The target is a cysteine methyltransferase from Thermotogae.

Target sequence: MGGKSSLYKRIYETVRRVPRGKVATYGQIANIVGCTPRMVGFALAALKADDVPWHRIVNSKGTISLKDSDWGVIQRQMLEDEGIEFNEKKIDLARFGWQGDEY

Starting nanobody, numbered sequentially along the chain: QVQLQESGGGLVQPGGSLRLSCAASGRIDEGSWLGWFRQAPGKGREFVASIFWPDGDTDYTDSVKGRFTISRDNAKNTMYLQMNNLKPEDTATYYCARLSFGLGRTREKFYDHWGQGTQVTVSS

Folding the sequences together gives this model.
């Protein structure tokens, strides 16, 4: 449908709070919103407009989950442009993790 | 791995209707968009319509809005394109395709699984 559920809107609002140069995990967003990490993933997959910083969301290992598409390459480039450093495929969450709500 | 098979193409007069089907083998992952693209002879593939599999949210290229309707049937693992008021410029090979991220839903390069195509010819 053209409108998204109130859950998706809450997920998007929370993701927008992740600042440039930081990342959050799907689980961290899920804990703040009161949903599952899978639901966070669905909400991001449903985006039609580039007005949510979806690229700042990574998995609990600090790696990019969009590995089988050009979107994973784009996500890495966007994060690197913000100053995020990768060691191989991993981001050091202690250094680059968002300190919003604790998880 | 999902495989896609189109059917329902054919020859139709201007103003006529056709319904295309895209049957998926295997499960369509939750979080997928499915789309229809078309390619006229000598041209690139162009976006026609897409649907977000979990909730049925849709998007259409402007030239088909009001004439084409994309839908899906989860139980049959099948996407459809109802094409009404067909015009000669709708003549093309129609492809169904899948992608896992909605920001790419209008751009062919982001779709990672494609059907074989079905021909639609709109001619007097």
């Amino acid at each position: 449908m053209g409108g998204k559920s109130s859950l998706y809107k809450r997920i998007y609002e929370t993701v927008r709070r992740v600042p440039r140069g930081k990342v959050a995990t799907y689980g961290q967003i899920a804990n703040i919103v009161g949903c599952t990490p899978r639901m966070v993933g669905f909400a991001l997959a449903a985006l039609k407009a580039d007005d949510v910083p979806w690229h700042r969301i990574v998995n609990s290992k600090g790696t990019i989950s969009l590995k089988d598409s050009d979107w994973g390459v784009i996500q890495r480039q966007m994060l690197e442009d913000e100053g995020i450093e990768f060691n191989e495929k991993k981001i050091d969450l202690a250094r680059f993790g968002w300190q919003g709500d604790e998880y | 791995q999902v495989q896609l098979q189109e059917s329902g193409g054919g020859l139709v007069q201007p103003g006529g209707s056709l319904r295309l089907s895209c049957a998926a083998s295997g499960r369509i992952d939750e979080g997928s968009w499915l789309g229809w693209f078309r390619q006229a002879p000598g041209k690139g593939r162009e976006f026609v319509a897409s649907i977000f599999w979990p909730d049925g949210d849709t998007d259409y290229t402007d030239s088909v809005k009001g004439r084409f309707t994309i839908s899906r049937d989860n139980a049959k693992n099948t996407m459809y394109l109802q094409m009404n008021n067909l015009k000669p410029e709708d003549t093309a090979t129609y492809y169904c395709a899948r992608l896992s991220f909605g920001l790419g839903r209008t751009r062919e390069k982001f779709y990672d699984h494609w059907g074989q195509g079905t021909q639609v010819t709109v001619s007097s």

All structures and effects on binding described here were computed, not measured.

## Design 1: F52->R/T58->L

In the binder's CDR2, F52 lay against target A45 and A46, and the T58 backbone hydrogen-bonded to target K48. Variant F52->R/T58->L behaved as a badly compromised binder in the prediction, so the starting sequence stayed. It could not be placed reliably on the target. A charge against two alanines is a plausible cause, but the mutations were not tested separately.

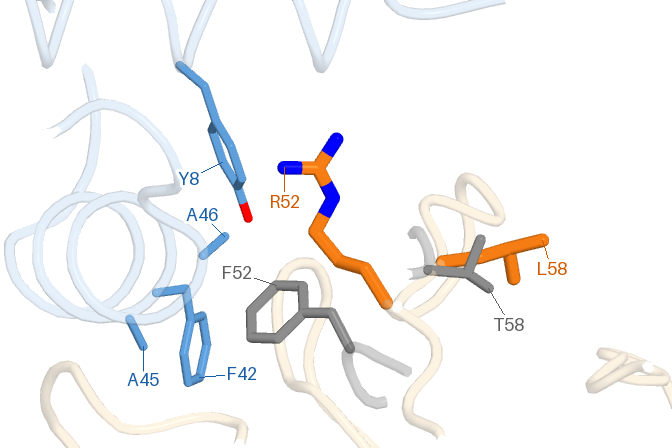
F52->R/T58->L near target Y8, F42, A45 and A46, with old side chains gray, new ones orange and target residues blue. Dashes in these pictures mark polar contacts in a single prediction; a bond that most other predictions lack is treated as absent in the text.

## Design 2: K109->L

K109, in CDR3, only grazed target D70. Predicted binding worsened with K109->L, which was dropped. Leucine was just as distant from D70, and binder F101 lost its contact with target L44. Removing a positive charge near an aspartate may have mattered, though the contacts gave no clear explanation.

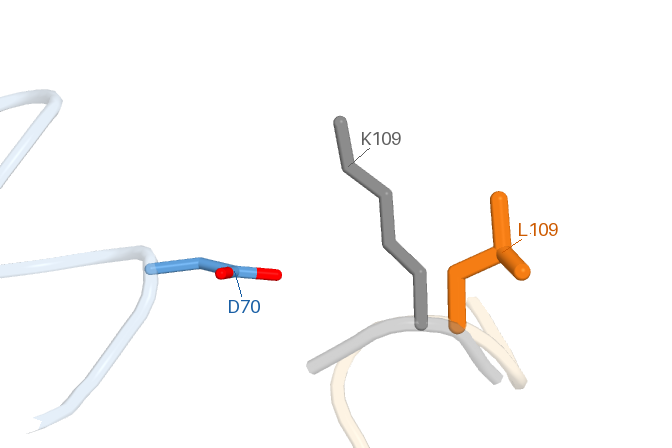
K109->L beside target D70.

## Design 3: P54->F

The binder's P54, in CDR2, had no consistent contact with the target. In the P54->F variant, modelled recognition of the target improved, making this the best design so far. The new ring rested against target K4, M39 and F42. It probably covered a hydrophobic patch on the helices that proline could not reach.

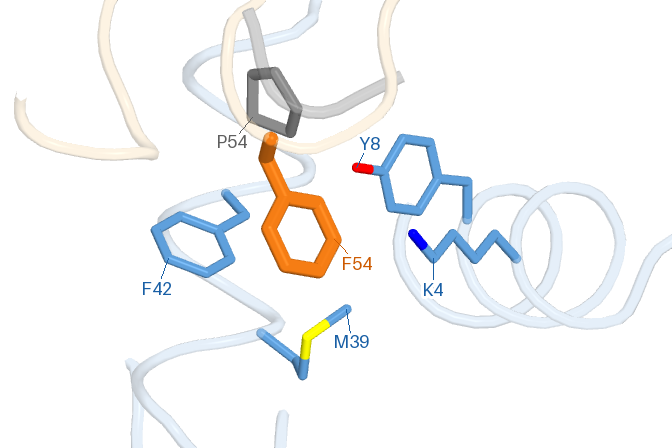
P54->F with target K4, Y8, M39 and F42.

## Design 4: E30->F/F110->Y

E30 in CDR1 leaned on target F42, while F110 in CDR3 contacted target D70, W71 and I74. With E30->F/F110->Y, the predicted association seemed to hold, and the pair was not adopted. F30 still met F42, and Y110 kept D70 and W71 but lost I74. Both positions may have been tolerant, or a gain at one may have offset a loss at the other.

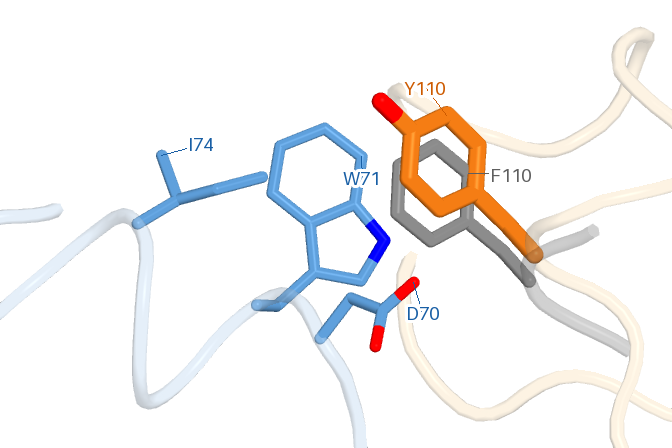
F110->Y with target D70, W71 and I74.

## Design 5: D57->L

D57, in CDR2, formed a salt bridge with target K48. Computed binding strength for D57->L seemed level with the best design so far, so the aspartate stayed. Leucine lay against K48 instead, and binder W33 lost its contact with that lysine. A lysine offers a hydrocarbon stem as well as a charge, and packing there may have made up for the lost ion pair.

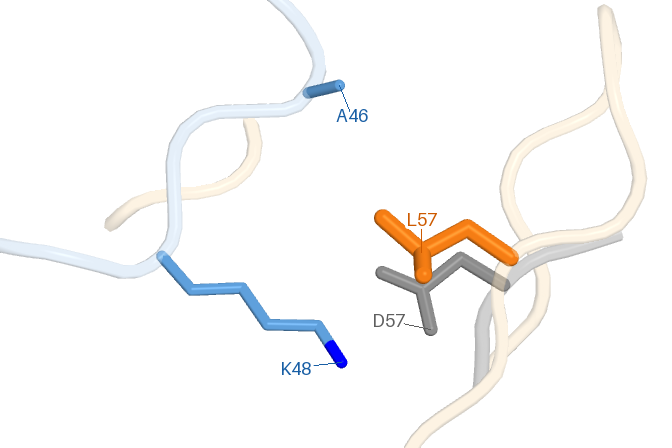
D57->L with target A46 and K48.

## Design 6: F101->L

F101, in CDR3, sat among target A45, W54, L66 and W71. For the F101->L variant, binding probably improved according to the prediction, and it became the best design so far, with F54 retained. Leucine kept A45 and both tryptophans but gave up L66, while binder R105 came close to the like charge of target K48. Neither change explains a gain. My guess is that the smaller, more flexible side chain fitted this hydrophobic pocket with less strain.

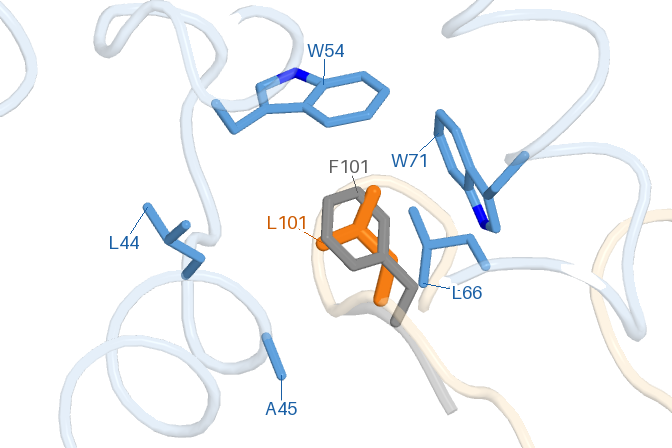
F101->L among target L44, A45, W54, L66 and W71.

## Design 7: F54->G

The binder's F54 was now resting on target M39 and F42. Variant F54->G behaved as a much poorer binder in the model and was discarded. Glycine made no lasting contact. Together with the earlier gain over proline, this suggested that covering the patch mattered, although glycine may also have loosened the loop.

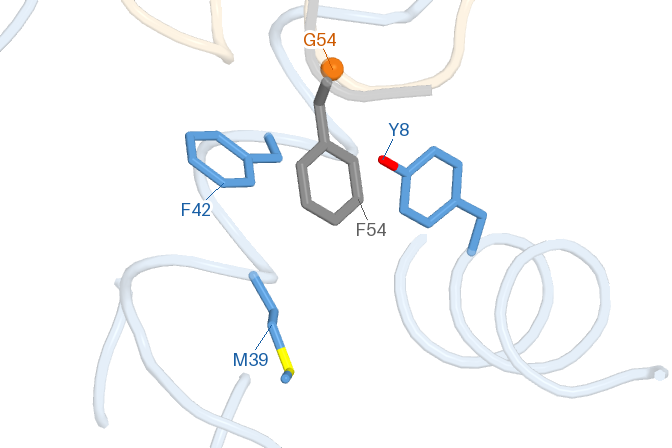
F54->G with target Y8, M39 and F42.

## Design 8: L101->W

Binder L101 contacted target A45, W54 and W71. Predicted binding worsened sharply with L101->W, so leucine stayed. Yet tryptophan kept those partners and added L44 and L66, binder D55 reached target K4, and binder R105 was no longer close in charge position to target K48. The contacts alone did not account for the loss. Since leucine had also beaten phenylalanine, the pocket probably accommodated bulky rings poorly, however much they touched.

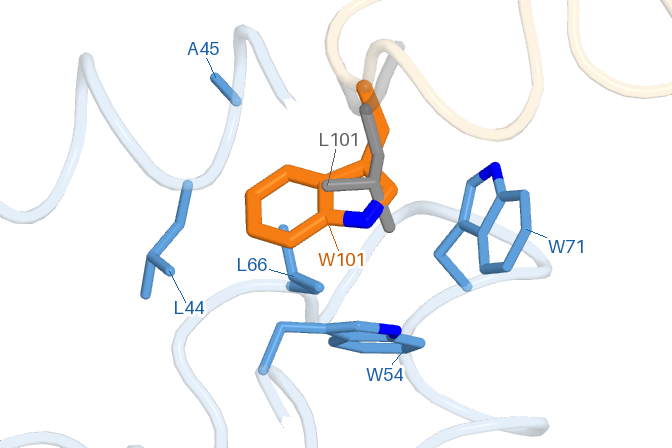
L101->W among target L44, A45, W54, L66 and W71.

## Design 9: R105->E

R105, in CDR3, lay along target K48 and hydrogen-bonded to its backbone, despite their like charges. In the R105->E variant, predicted recognition was far poorer than in the best design so far, and arginine was kept. No dependable binding arrangement emerged. An acid might look the natural partner for lysine, but glutamate cannot donate a hydrogen bond to a backbone carbonyl. That bond and arginine's reach probably outweighed the repulsion.

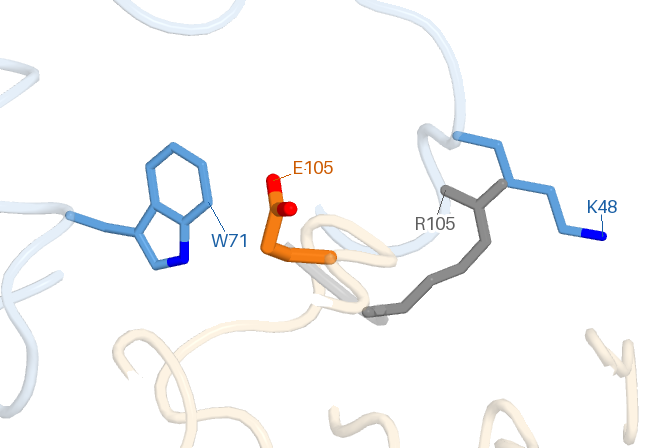
R105->E laid onto the earlier design's pose, with target K48 and W71.

## Design 10: T58->V/F110->Y

Binder T58 made its backbone hydrogen bond to target K48, and F110 touched target D70, W71 and I74. With T58->V/F110->Y, the modelled association seemed unchanged, and neither mutation was carried forward. Valine preserved the bond, which needed only main-chain atoms on the binder's side. Y110 kept W71 and I74 but this time lost D70. Both tyrosine variants retained W71, suggesting that either ring could serve there.

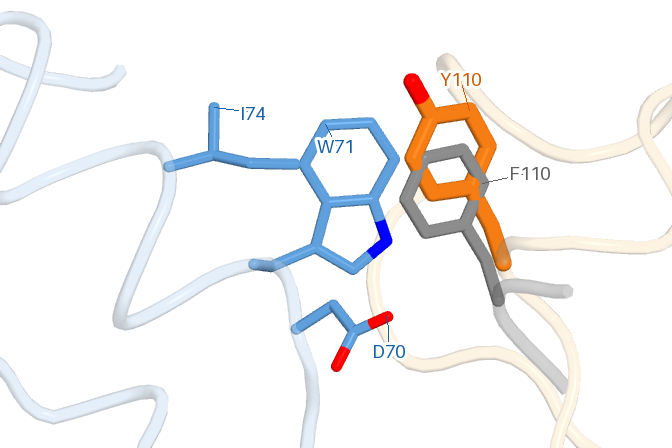
F110->Y with target D70, W71 and I74.

## Design 11: W33->Y

W33, in CDR1, hydrogen-bonded to the backbone of target A45 and pressed against A46 and K48. Predicted binding strength for W33->Y seemed far lower than for the best design so far, and the mutation was rejected. Tyrosine only brushed those three residues. The indole probably supplied a broad face and a well-placed NH together, a geometry that a phenol could not copy.

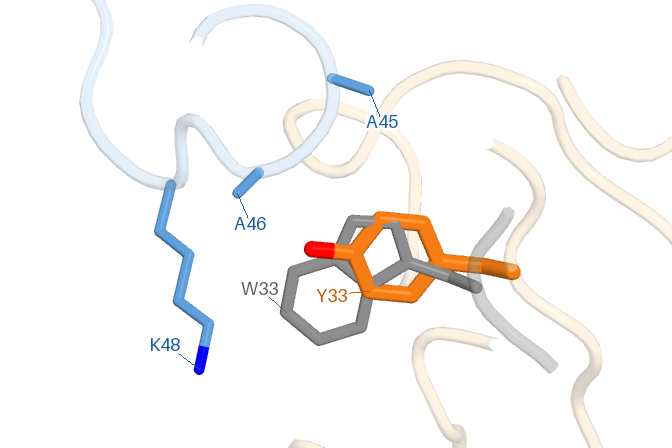
W33->Y with target A45, A46 and K48.

## Design 12: W33->F/F54->M

Binder W33 was bonded to the target A45 backbone and touched A46 and K48, while binder F54 covered M39 and F42. For W33->F/F54->M, computed binding probably deteriorated a great deal, so both original rings stayed. F33 contacted A45 and A46 without a hydrogen bond, and M54 reached only F42. Binder F52 also lost target F42, and both T58 and R105 lost their hydrogen bonds to target K48. The interface appeared to loosen broadly, though the blame could not be divided between the mutations.

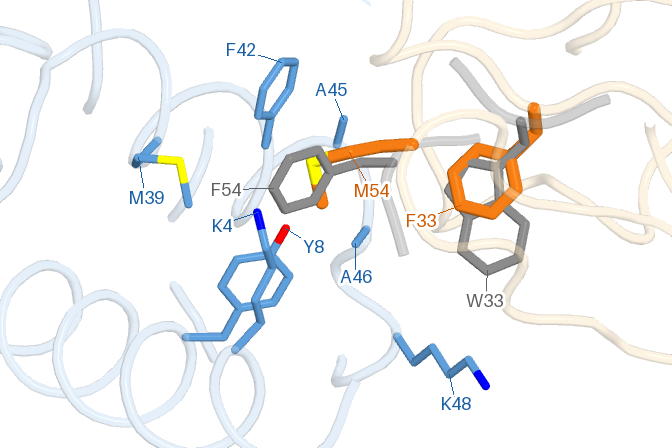
W33->F/F54->M with target K4, Y8, M39, F42, A45, A46 and K48.

## Design 13: F54->M/R105->K

Binder F54 lay on target M39 and F42, and R105 ran along target K48, bonded to its backbone. Variant F54->M/R105->K was predicted to be a severely compromised binder and was set aside. Methionine again reached only F42, and K105 scarcely met K48. A new salt bridge from binder D59 to target K48 did not compensate. Keeping the positive charge at 105 had not kept the hydrogen bond, but either mutation could have caused the decline.

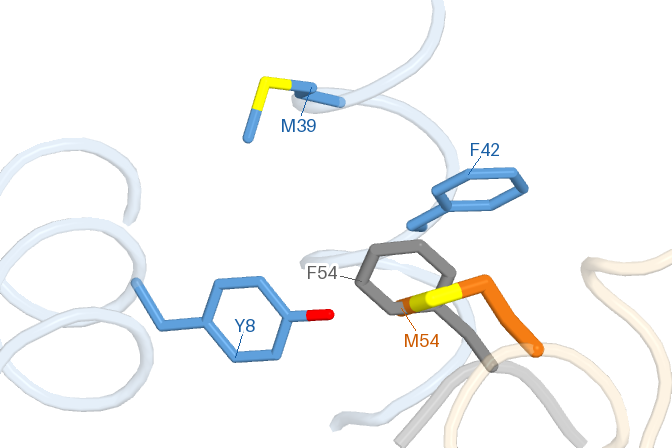
F54->M with target Y8, M39 and F42.

## Design 14: L101->G

Binder L101 occupied the pocket lined by target A45, W54 and W71. Modelled binding worsened greatly with L101->G, and leucine remained. The complex had no well-defined geometry. Glycine presumably left the pocket empty and made CDR3 more mobile. Across the four residues tried here, the pattern suggested that the pocket needed filling, but with moderate bulk.

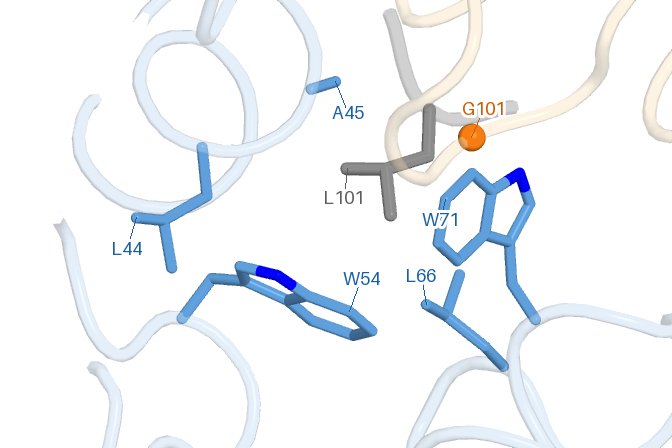
L101->G among target L44, A45, W54, L66 and W71.

## Design 15: F52->W

Binder F52 contacted target F42, A45 and A46. In the F52->W variant, computed recognition fell far below that of the best design so far, which was retained. Tryptophan kept the two alanines but lost F42. The larger ring probably could not sit against this helix in the same orientation, so being aromatic was not sufficient.

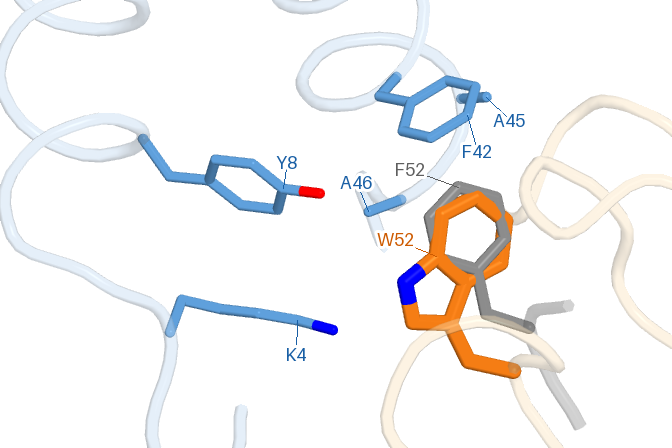
F52->W with target K4, Y8, F42, A45 and A46.

## Design 16: E30->Q/R105->Y

Binder E30 touched target F42, and R105 both contacted target K48 and bonded to its backbone. With E30->Q/R105->Y, the predicted association seemed to deteriorate markedly, and the pair was dropped. Q30 still met F42. Y105 lay against K48 without the hydrogen bond, and binder T58 lost its own bond to that residue. I suspect the loss of arginine, since every variant replacing it fared badly, although E30->Q was never tested alone.

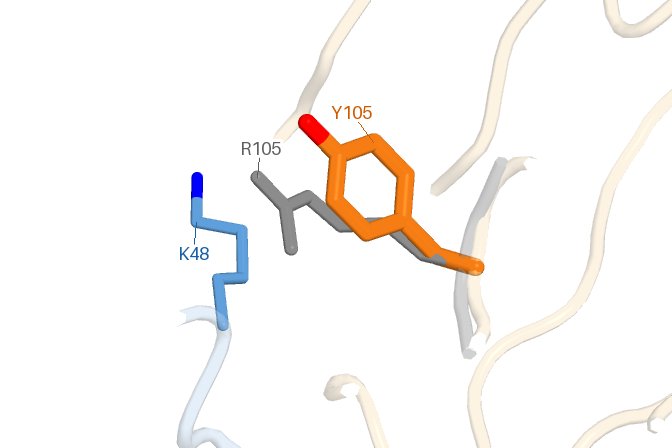
R105->Y beside target K48.

## Design 17: L99->A/E108->P

In CDR3, L99 made only a glancing contact with target W71, and E108 had no regular partner on the target. Predicted binding strength for L99->A/E108->P seemed higher, and it became the best design so far, keeping F54 and L101. Neither new residue made a stable contact, but binder L101 now reached target L66 and binder D55 touched target K4. The effect was probably indirect: proline may have stiffened the loop, or alanine may have given it room to settle. Neither mutation could be credited individually.

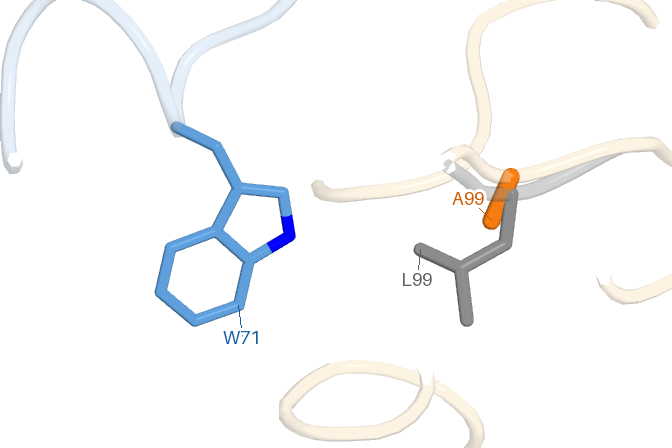
L99->A beside target W71.

## Design 18: W33->Y

With the altered CDR3, binder W33 still bonded to the target A45 backbone and touched A46 and K48. For W33->Y in this background, modelled binding probably deteriorated, plainly though less steeply than before, and tryptophan stayed. Tyrosine kept only A46. Binder T58 and R105 lost their hydrogen bonds to target K48, while binder D59 gained a salt bridge to it. This suggested that W33 also helped hold its neighbours in place around K48.

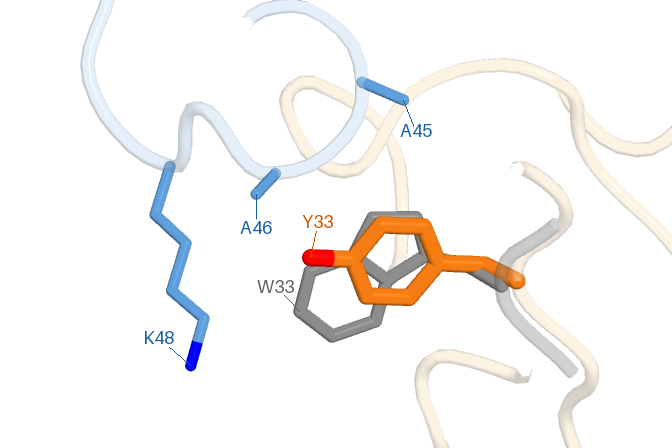
W33->Y with target A45, A46 and K48.

## Design 19: D29->Y/G102->L

D29 in CDR1 formed a salt bridge with target R38, and G102 in CDR3 made a main-chain hydrogen bond with target A45. Variant D29->Y/G102->L behaved as a far weaker binder in the prediction and was not kept. It found no convincing position on the target. Tyrosine removed the charge that paired with R38, and leucine may have crowded a close backbone approach. Either could have been responsible.

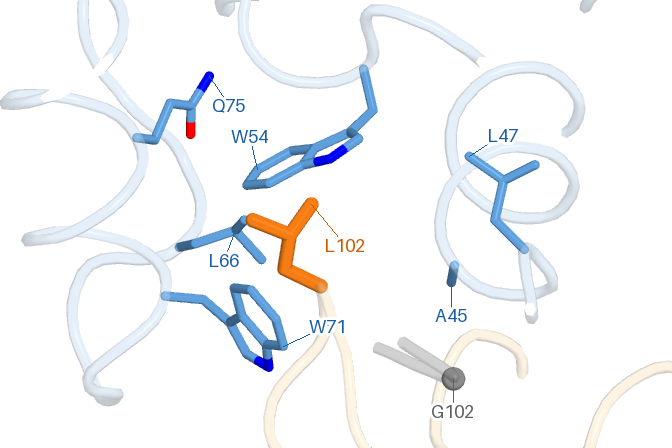
G102->L laid onto the earlier design's pose, with target A45, L47, W54, L66, W71 and Q75.

## The final design and what the target wants

The best design overall was design 17, carrying P54->F/L99->A/F101->L/E108->P. It was predicted to bind far better than the starting nanobody, with a confidently modelled interface.

Final sequence: QVQLQESGGGLVQPGGSLRLSCAASGRIDEGSWLGWFRQAPGKGREFVASIFWFDGDTDYTDSVKGRFTISRDNAKNTMYLQMNNLKPEDTATYYCARASLGLGRTRPKFYDHWGQGTQVTVSS

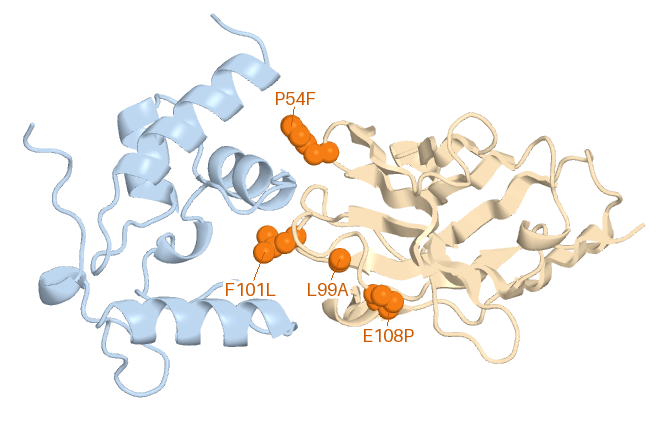
The whole final complex, with the target pale blue, the binder pale orange and side chains that differ from the start as orange spheres.

The predictions favored hydrophobic side chains of well-matched size at two sites. Against target K4, M39, F42, A45 and A46, they favored phenylalanines at binder 52 and 54. In the pocket of target A45, W54, L66 and W71, they favored leucine at binder 101. Binder L103, never mutated, lay against target residues 47 to 50 and both tryptophans, while an aromatic ring at binder 110 covered target W71.

Between these sites, the modelled interface relied on hydrogen bonds to the target backbone: binder W33 and G102 to A45, L103 to L47, and R105 to K48. Tryptophan at 33 and arginine at 105 were favored over every replacement tried. G102 and the D29 salt bridge to target R38 look worth keeping, although they were only changed together. Binder positions 30, 57 and 58 accepted some substitutions without gain, and the A99/P108 pair apparently helped from outside the contact surface.

The predictions argued against tryptophan at binder 52 or 101, glycine at 54 or 101, leucine at 109, and giving up a hydrogen bond to the target backbone for the sake of an apparent charge match.